The target is a glyoxalase from Gammaproteobacteria.

Target sequence: MREQAENFVMHLLVEDVDAWHRHLSESGLTERFAVRMGDLVDQPWGMREFVLFDPSGVLWHIAQNI

Starting nanobody, numbered sequentially rather than by an antibody scheme: QVQLVESGGGSVQAGGSLRLSCAASGTTSSIYMVGWFRQAPGKEREGVAALNIGSGFTYYADSVKGRFTVSLDNAKNTVYLQMNSLKPEDTALYYCAAYRLLNGDGYVGITIAYWGQGTQVTVSA

This is the structural model for those sequences.
């Protein structure tokens, strides 16, 4: 069973998920701030998203309706 | 190891309702998300709905929004798909799938790790 902090999952709906992914990738966050970021994926339920672990262990789904 | 068993399929007239169940067993604490999929004869399998186990957040394909609802009974390790206002085009073999969260070397993401065998839904005009 995951710890309480690891069980926090946040969902952020954005207008342009590709721009968000590009900006965060270019920001150096993964190298500088213990951030882990996944690739963009077109999910079968009509969302284009990526996931991101922040330094506190919160998992973010950053997604756009497609 | 996770096993998924769907049930609740059957035949119903258009406008009717059915509730599908996806009962999970095994190491169910490893399940991150559960998705519902369907495949009609001659068509590719398509995603219908999904539920994030931890957050409770739900996702729906446009074709079923407002008609289908996914929910969790955590005590029974069972995810439900409530299907209302059924149409003939909803006729398909319905599957559930369990996603795992991968957070390893070089990859962070979710992937389908287990599939159920499917349950048939038939909607007559």
């Amino acid at each position: 069973m995951r710890e309480q902090a690891e069980n926090f999952v946040m969902h952020l709906l954005v207008e342009d998920v590709d721009a968000w992914h590009r900006h965060l990738s270019e920001s150096g966050l993964t190298e500088r701030f213990a951030v882990r970021m996944g690739d963009l994926v077109d999910q079968p339920w009509g969302m284009r998203e990526f996931v991101l672990f922040d330094p506190s262990g919160v998992l973010w789904h950053i997604a756009q309706n497609i | 190891q996770v096993q998924l068993v769907e049930s609740g399929g059957g035949s119903v007239q258009a406008g009717g309702s059915l509730r599908l169940s996806c009962a999970a067993s095994g190491t169910t604490s490893s399940i991150y998300m559960v998705g519902w999929f369907r495949q009609a004869p001659g068509k590719e399998r398509e995603g219908v709905a999904a539920l994030n186990i931890g957050s409770g957040f739900t996702y729906y394909a446009d074709s079923v929004k407002g008609r289908f609802t996914v929910s969790l009974d955590n005590a029974k390790n069972t995810v439900y798909l409530q299907m209302n206002s059924l149409k003939p085009e909803d006729t398909a073999l319905y599957y559930c799938a369990a996603y795992r969260l991968l957070n390893g070397d070089g990859y962070v993401g979710i992937t389908i790790a287990y599939w159920g065998q499917g349950t048939q839904v038939t909607v007559s005009a």

All structures and changes in binding described here are computed predictions, not lab measurements.

## Variant 1: G106S

G106S adds a small polar side chain to the nanobody's CDR3, where Gly106 only grazes the target's Arg36. Predicted binding is essentially unchanged. The serine finds no lasting partner and so appears to add nothing. The starting sequence remains the working design.

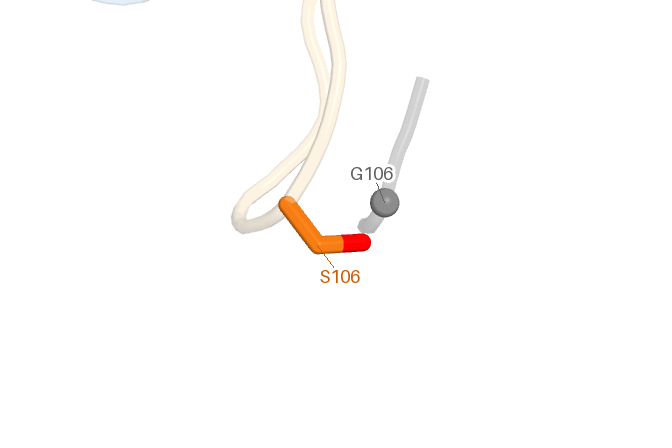
G106S, with no target residue near enough to draw; close-ups show the old side chain in gray, the new one in orange and target residues in blue. Only one of the repeated predictions is pictured each time, with dashes for its possible hydrogen bonds; the description keeps to bonds found in a majority of the models.

## Variant 2: Y32I

In CDR1, Tyr32 lies against the target's Leu59 and His61 and hydrogen-bonds to that histidine. With Y32I, the nanobody is predicted to bind more weakly, so tyrosine stays. The modelled complex is too uncertain to read contacts from, but isoleucine lacks both the ring and the hydroxyl, and either loss could matter.

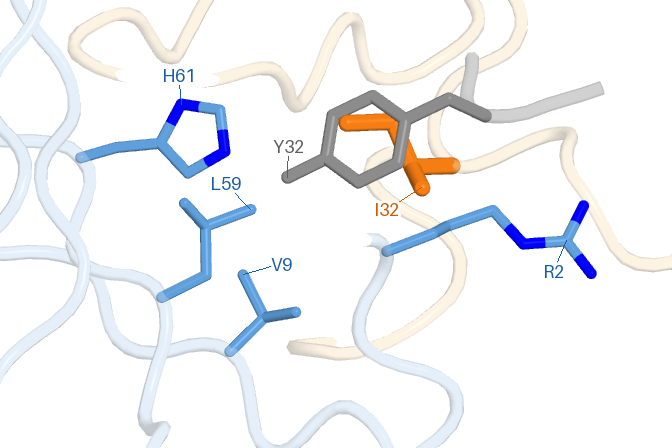
Y32I with the target's Arg2, Val9, Leu59 and His61.

## Variant 3: G54R

G54R puts a long, positively charged side chain into CDR2, where Gly54 has no consistent contact with the target. This variant is predicted to bind more tightly and becomes the working design. Arg54 reaches the target's Glu6 and Val9. It probably helps by covering unused surface, with a hydrocarbon stem that suits valine and a charged tip that suits glutamate.

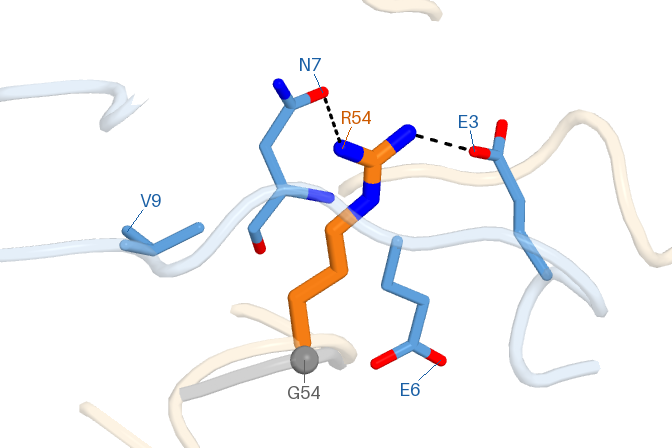
G54R beside target residues Glu3, Glu6, Asn7 and Val9.

## Variant 4: N52R

Nearby in CDR2, Asn52 brushes the target's Val9, His11 and His61. Changing it with N52R weakens predicted binding, and the variant is set aside. No reliable binding arrangement emerges. One possibility is that a site already close to the target has too little room for arginine.

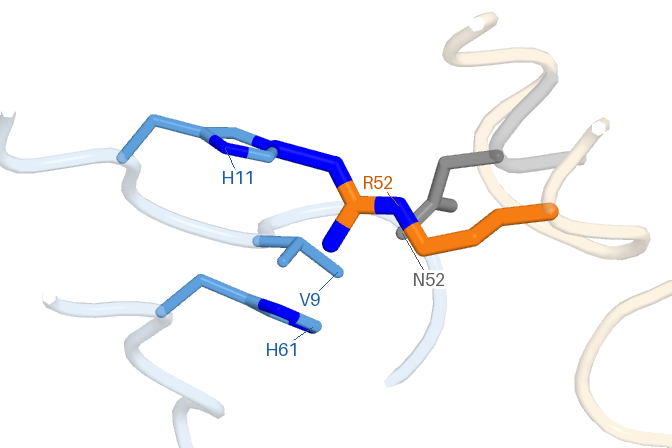
N52R with the target's Val9, His11 and His61.

## Variant 5: I31V

I31V trims a carbon from CDR1's Ile31, which rests on the target's Met1. The variant is predicted to bind about as tightly as the working design, which keeps isoleucine. Valine only just reaches Met1, and the nanobody's Leu72 loses its own contact there. Close packing on the target's first residue seems to count for little.

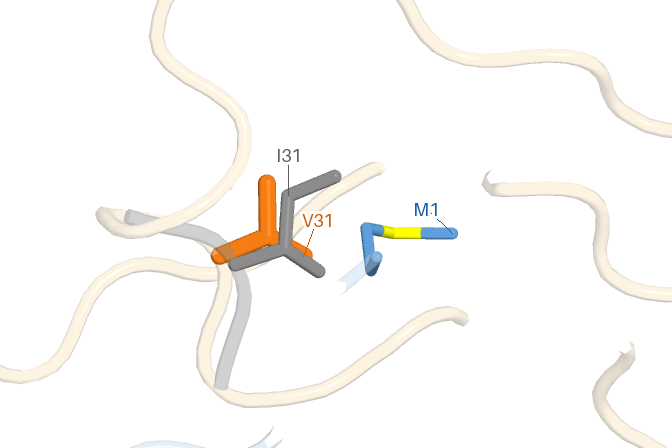
I31V next to the target's Met1.

## Variant 6: I110M

Ile110 in CDR3 makes glancing contact with the target's Gln43, Glu49 and His61, and I110M makes its side chain longer and unbranched. Tighter binding is predicted, so the change joins G54R in the working design. Met110 settles against His61, although the nanobody's Asn103 loses a hydrogen bond to the target's Arg36. Methionine's reach and flexibility likely allow a closer fit.

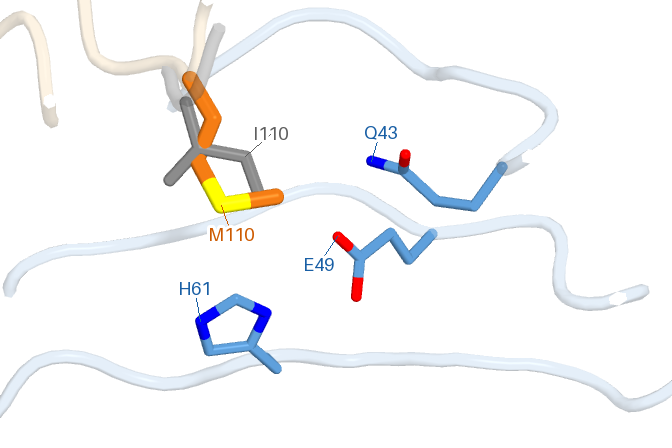
I110M among target residues Gln43, Glu49 and His61.

## Variant 7: G106R

The nanobody's Gly106 now has no persistent target contact, and G106R tries arginine there. Predicted binding holds about level, so glycine stays.

The contacts change a good deal all the same. Arg106 lies against the target's Thr30 and Glu31, forms a salt bridge with Glu31 and makes a backbone hydrogen bond with Met37. Neighbouring CDR3 residues gain contacts with the target's Arg36 and Gly38, while the nanobody's Leu101 leaves the target's Phe53. The gains may be offset by that lost packing, or by the cost of stripping water from polar groups.

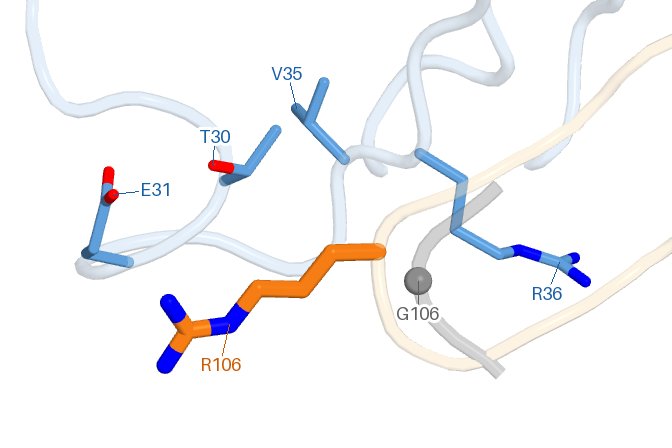
G106R with the target's Thr30, Glu31, Val35 and Arg36.

## Variant 8: N103D

N103D gives a negative charge to CDR3's Asn103, which sits against the target's Phe53. The variant is predicted to bind much as before and is not kept. Asp103 retains the packing and forms a salt bridge with the target's Arg36, while the nanobody's Ser29 loses touch with the target's Glu3. Salt bridges often gain little over leaving both charges in water, which may be the case here.

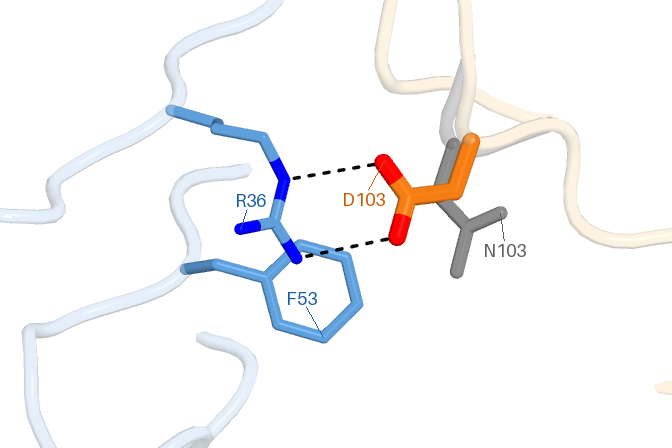
N103D beside the target's Arg36 and Phe53.

## Variant 9: Y59R

Tyr59 in CDR2 lies across the target's Trp45 and Met47. With Y59R, the nanobody is predicted to bind more weakly, and the working design keeps its tyrosine. Arginine still touches both residues and adds a hydrogen bond to the target's Asn65, so the contacts alone do not explain the drop. An aromatic ring may simply suit this nonpolar patch better than a charge does.

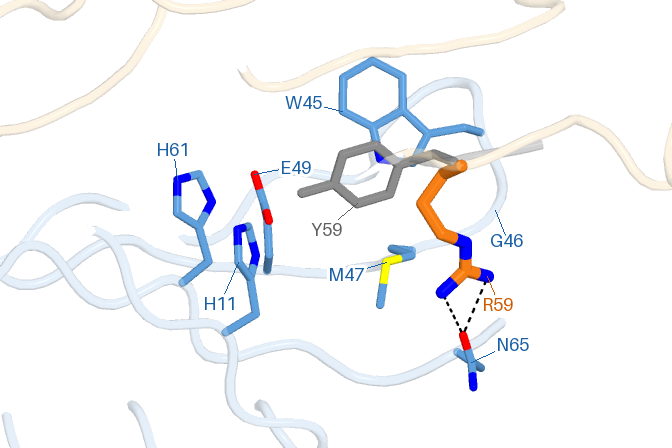
Y59R with target residues including His11, Trp45, Met47 and Asn65.

## Variant 10: G106I

G106I places a branched, hydrophobic side chain at the nanobody's Gly106, still without a regular partner on the target. The prediction is for weaker binding, so the change is dropped.

Ile106 meets the target's Val51 and Leu59, and the nanobody shifts. CDR2 gains contacts with the target's His11 and Leu13, but CDR1 loses its packing on Met1, Glu3 and Leu59. Since serine and arginine are tolerated here, size alone is an unlikely cause. More plausibly, isoleucine competes for a hydrophobic patch that the nanobody's Tyr32 already uses.

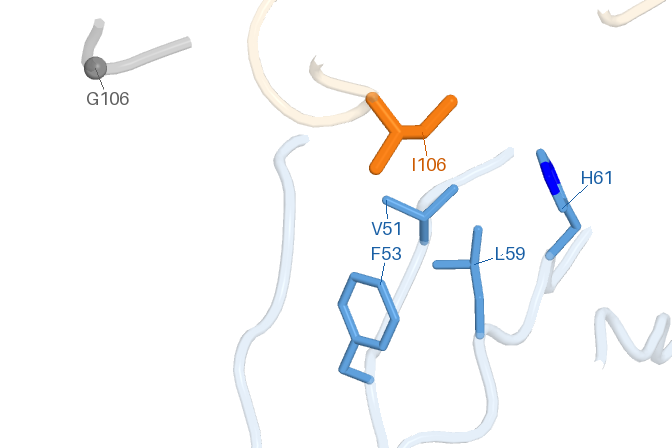
G106I, with the old binder laid onto the new pose, near the target's Val51, Phe53, Leu59 and His61.

## Variant 11: L101Y

Leu101 in CDR3 nestles against the target's Phe53 and Leu59, and L101Y swaps it for a larger aromatic residue. This variant is predicted to bind far more weakly, and leucine stays.

Tyr101 contacts the target's Val51, Leu59 and His61 but no longer Phe53. It hydrogen-bonds to His61, while the nanobody's Tyr32 loses its bond to that histidine and CDR1 loses packing on the target's Met1 and Glu3. The new tyrosine appears to take over a partner at the expense of the surrounding interface.

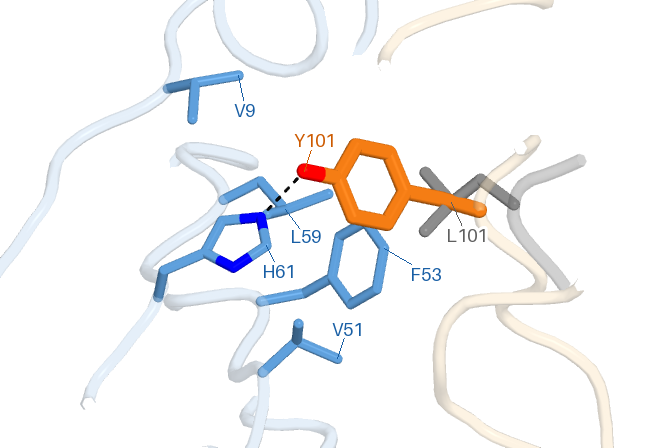
L101Y with the target's Val9, Val51, Phe53, Leu59 and His61.

## Variant 12: N52Q and S55I

N52Q and S55I come together in CDR2. Asn52 lightly touches the target's Val9, His11 and His61, while Ser55 sits on Val9 and hydrogen-bonds to His11. Predicted binding falls sharply, and neither change is kept. The variant cannot be placed on the target with confidence. Both side chains grow and the serine hydroxyl disappears, so crowding or a lost hydrogen bond could be responsible, but the two changes cannot be judged separately.

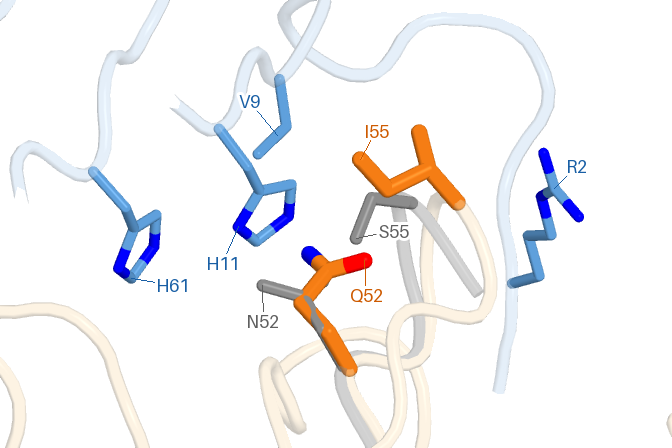
N52Q and S55I, laid onto the earlier design's pose, with the target's Arg2, Val9, His11 and His61.

## Variant 13: R54L

In the current working design, the nanobody's Arg54 contacts the target's Glu6 and Val9, with a salt bridge to Glu6 and a backbone hydrogen bond to Arg2. R54L makes this position purely hydrophobic. Weaker binding is predicted, so arginine remains. Of those partners, leucine keeps only Val9, which suggests that reaching Glu6 with a positive charge is part of arginine's advantage.

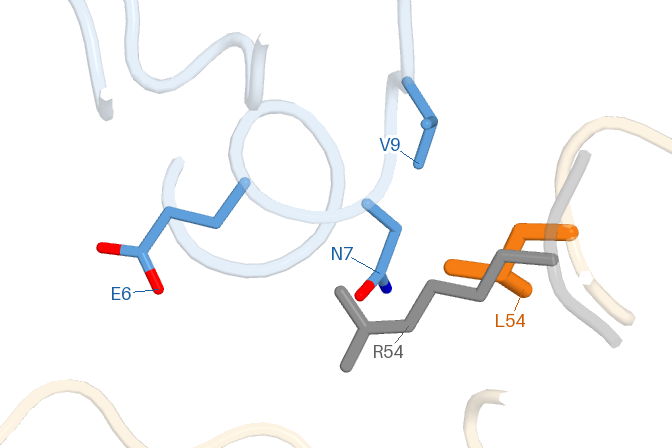
R54L beside the target's Glu6, Asn7 and Val9.

## Variant 14: Y32I in a new background

Y32I returns, now alongside Arg54 and Met110. The nanobody's Tyr32 still rests on the target's Leu59 and His61 and hydrogen-bonds to the latter. The variant is predicted to bind much more weakly and is discarded.

Ile32 scarcely reaches either residue. The nanobody's Asn52 picks up a hydrogen bond to His61, but its Ser29, Ile31 and Ile53 lose packing on the target's N-terminus. Tyrosine may therefore help position its neighbours as well as make its own contacts.

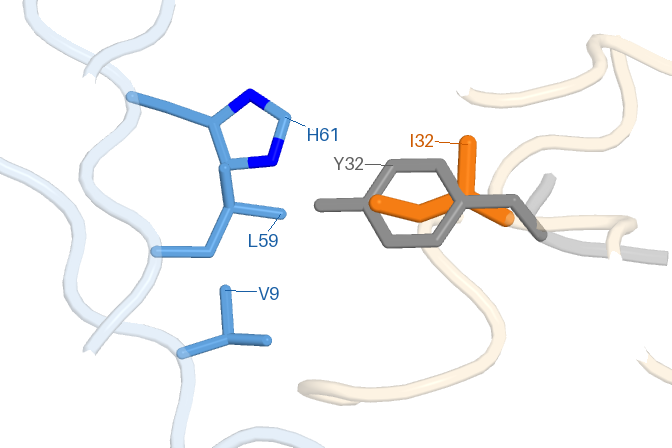
Y32I with the target's Val9, Leu59 and His61.

## Variant 15: Y32S

Y32S keeps a hydroxyl at the same nanobody position but removes the ring that lies on the target's Leu59 and His61. Here too, predicted binding is far weaker, and Tyr32 stays. Serine makes no stable target contact, the nanobody shifts, and packing on the target's Met1 and Glu3 is lost. A hydroxyl on so short a side chain seems unable to stand in for tyrosine's reach and broad surface.

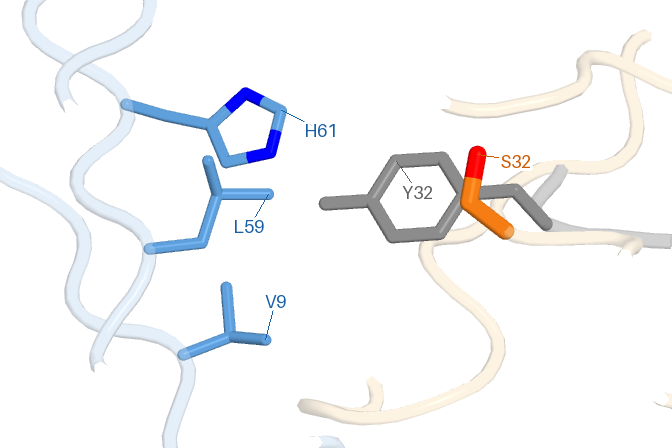
Y32S with the target's Val9, Leu59 and His61.

## Variant 16: F57H and Y107G

F57H changes CDR2's Phe57, which leans on the target's His11, and Y107G removes the side chain of CDR3's Tyr107, which has no sustained target contact. The pair is predicted to bind more tightly, and both changes enter the working design.

His57 still leans on His11, Gly107 stays clear of the target, and the nanobody's Ser29 loses contact with the target's Glu3. None of this explains the gain. A more polar ring might suit His11, or glycine might let CDR3 relax, but neither change is tested alone.

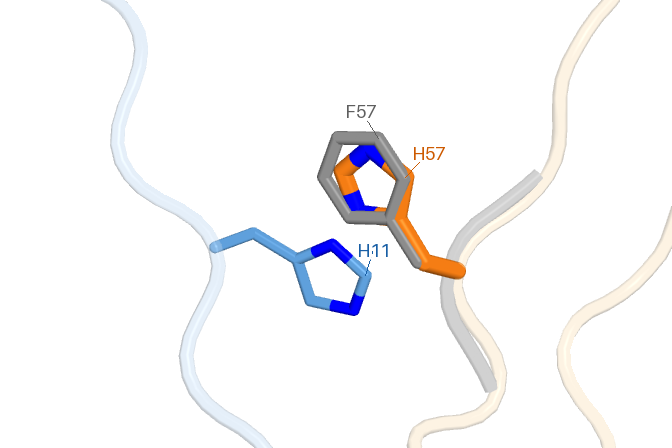
F57H next to the target's His11.

## Variant 17: M33L

Met33 in CDR1 sits against the target's Trp45, and M33L substitutes a branched side chain of similar size. Predicted binding tightens, and the change is carried forward. Leu33 touches the same tryptophan, so no new partner accounts for the result. Leucine may fit the ring more snugly, or give up less flexibility on binding.

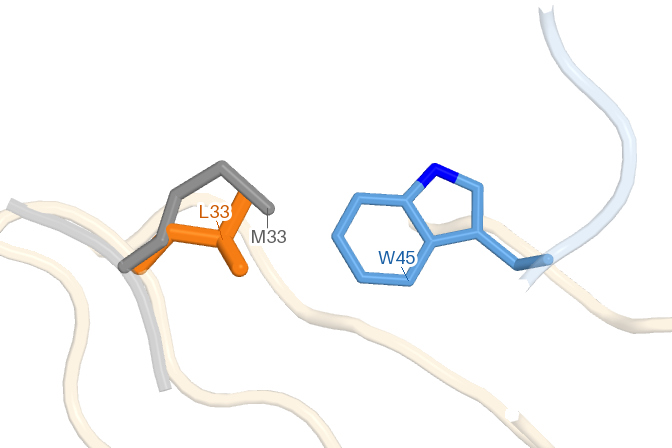
M33L against the target's Trp45.

## Variant 18: Y59R and L102I

This variant combines Y59R with L102I. The nanobody's Tyr59 covers the target's Trp45 and Met47 and here also hydrogen-bonds to His11, while Leu102 in CDR3 just skims the target's Phe53. Much weaker binding is predicted, and the working design stands. There is no dependable model of the new contacts. Y59R is a reasonable suspect given its earlier result, but the background now differs and L102I may contribute too.

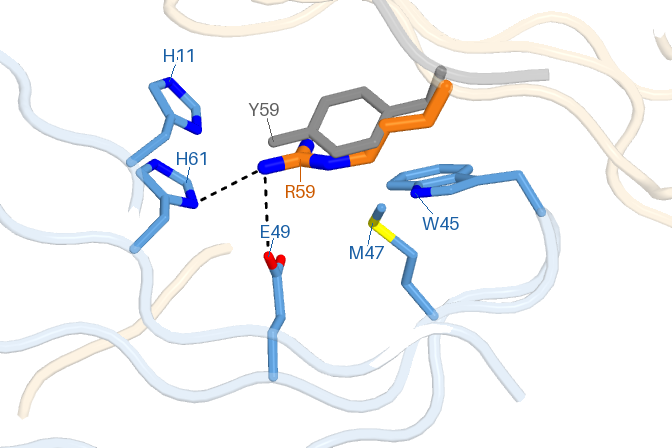
Y59R with the target's His11, Trp45, Met47, Glu49 and His61.

## The final design

The best design overall is variant 17, which carries M33L, G54R, F57H, Y107G and I110M. It is predicted to bind far more tightly than the starting nanobody, and its interface is modelled with confidence.

Final sequence: QVQLVESGGGSVQAGGSLRLSCAASGTTSSIYLVGWFRQAPGKEREGVAALNIRSGHTYYADSVKGRFTVSLDNAKNTVYLQMNSLKPEDTALYYCAAYRLLNGDGGVGMTIAYWGQGTQVTVSA

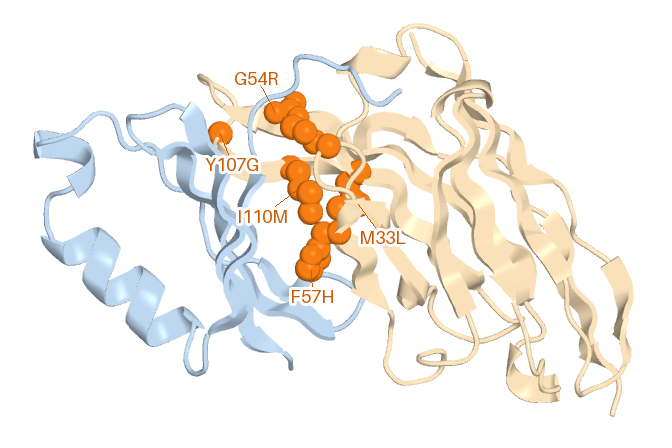
The final complex, with the target in pale blue, the nanobody in pale orange and the side chains that differ from the start as orange spheres.

## What this target wants from a binder

The predictions favor aromatic and hydrophobic side chains on the target's strands and around its Trp45, supported by hydrogen bonds to its histidines. The nanobody's Tyr32 offers both a ring and a hydrogen bond at the target's Leu59 and His61. Its Tyr59 does similar work, covering the target's Trp45 and Met47 while bonding to His11. Aliphatic side chains complete the packing: the nanobody's Leu33 on Trp45, its Leu101 on Phe53 and Leu59, and its Met110 on Trp45 and His61.

In CDR2, the predictions prefer a long, positive side chain at position 54, beside the target's Glu6 and Val9. They also favor keeping the nanobody's Asn52 and Ser55 small and polar, though Ser55 is changed only as part of a pair. Its His57 and Gly107 are likewise supported only together.

The changes to avoid, by these predictions, are shortening the nanobody's Tyr32, putting arginine at 52 or 59, and adding side chains that seem to compete for occupied surface, such as tyrosine at 101 or isoleucine at 106. New salt bridges from positions 103 and 106 leave predicted binding about the same, so an extra contact is best judged by what happens to the whole interface.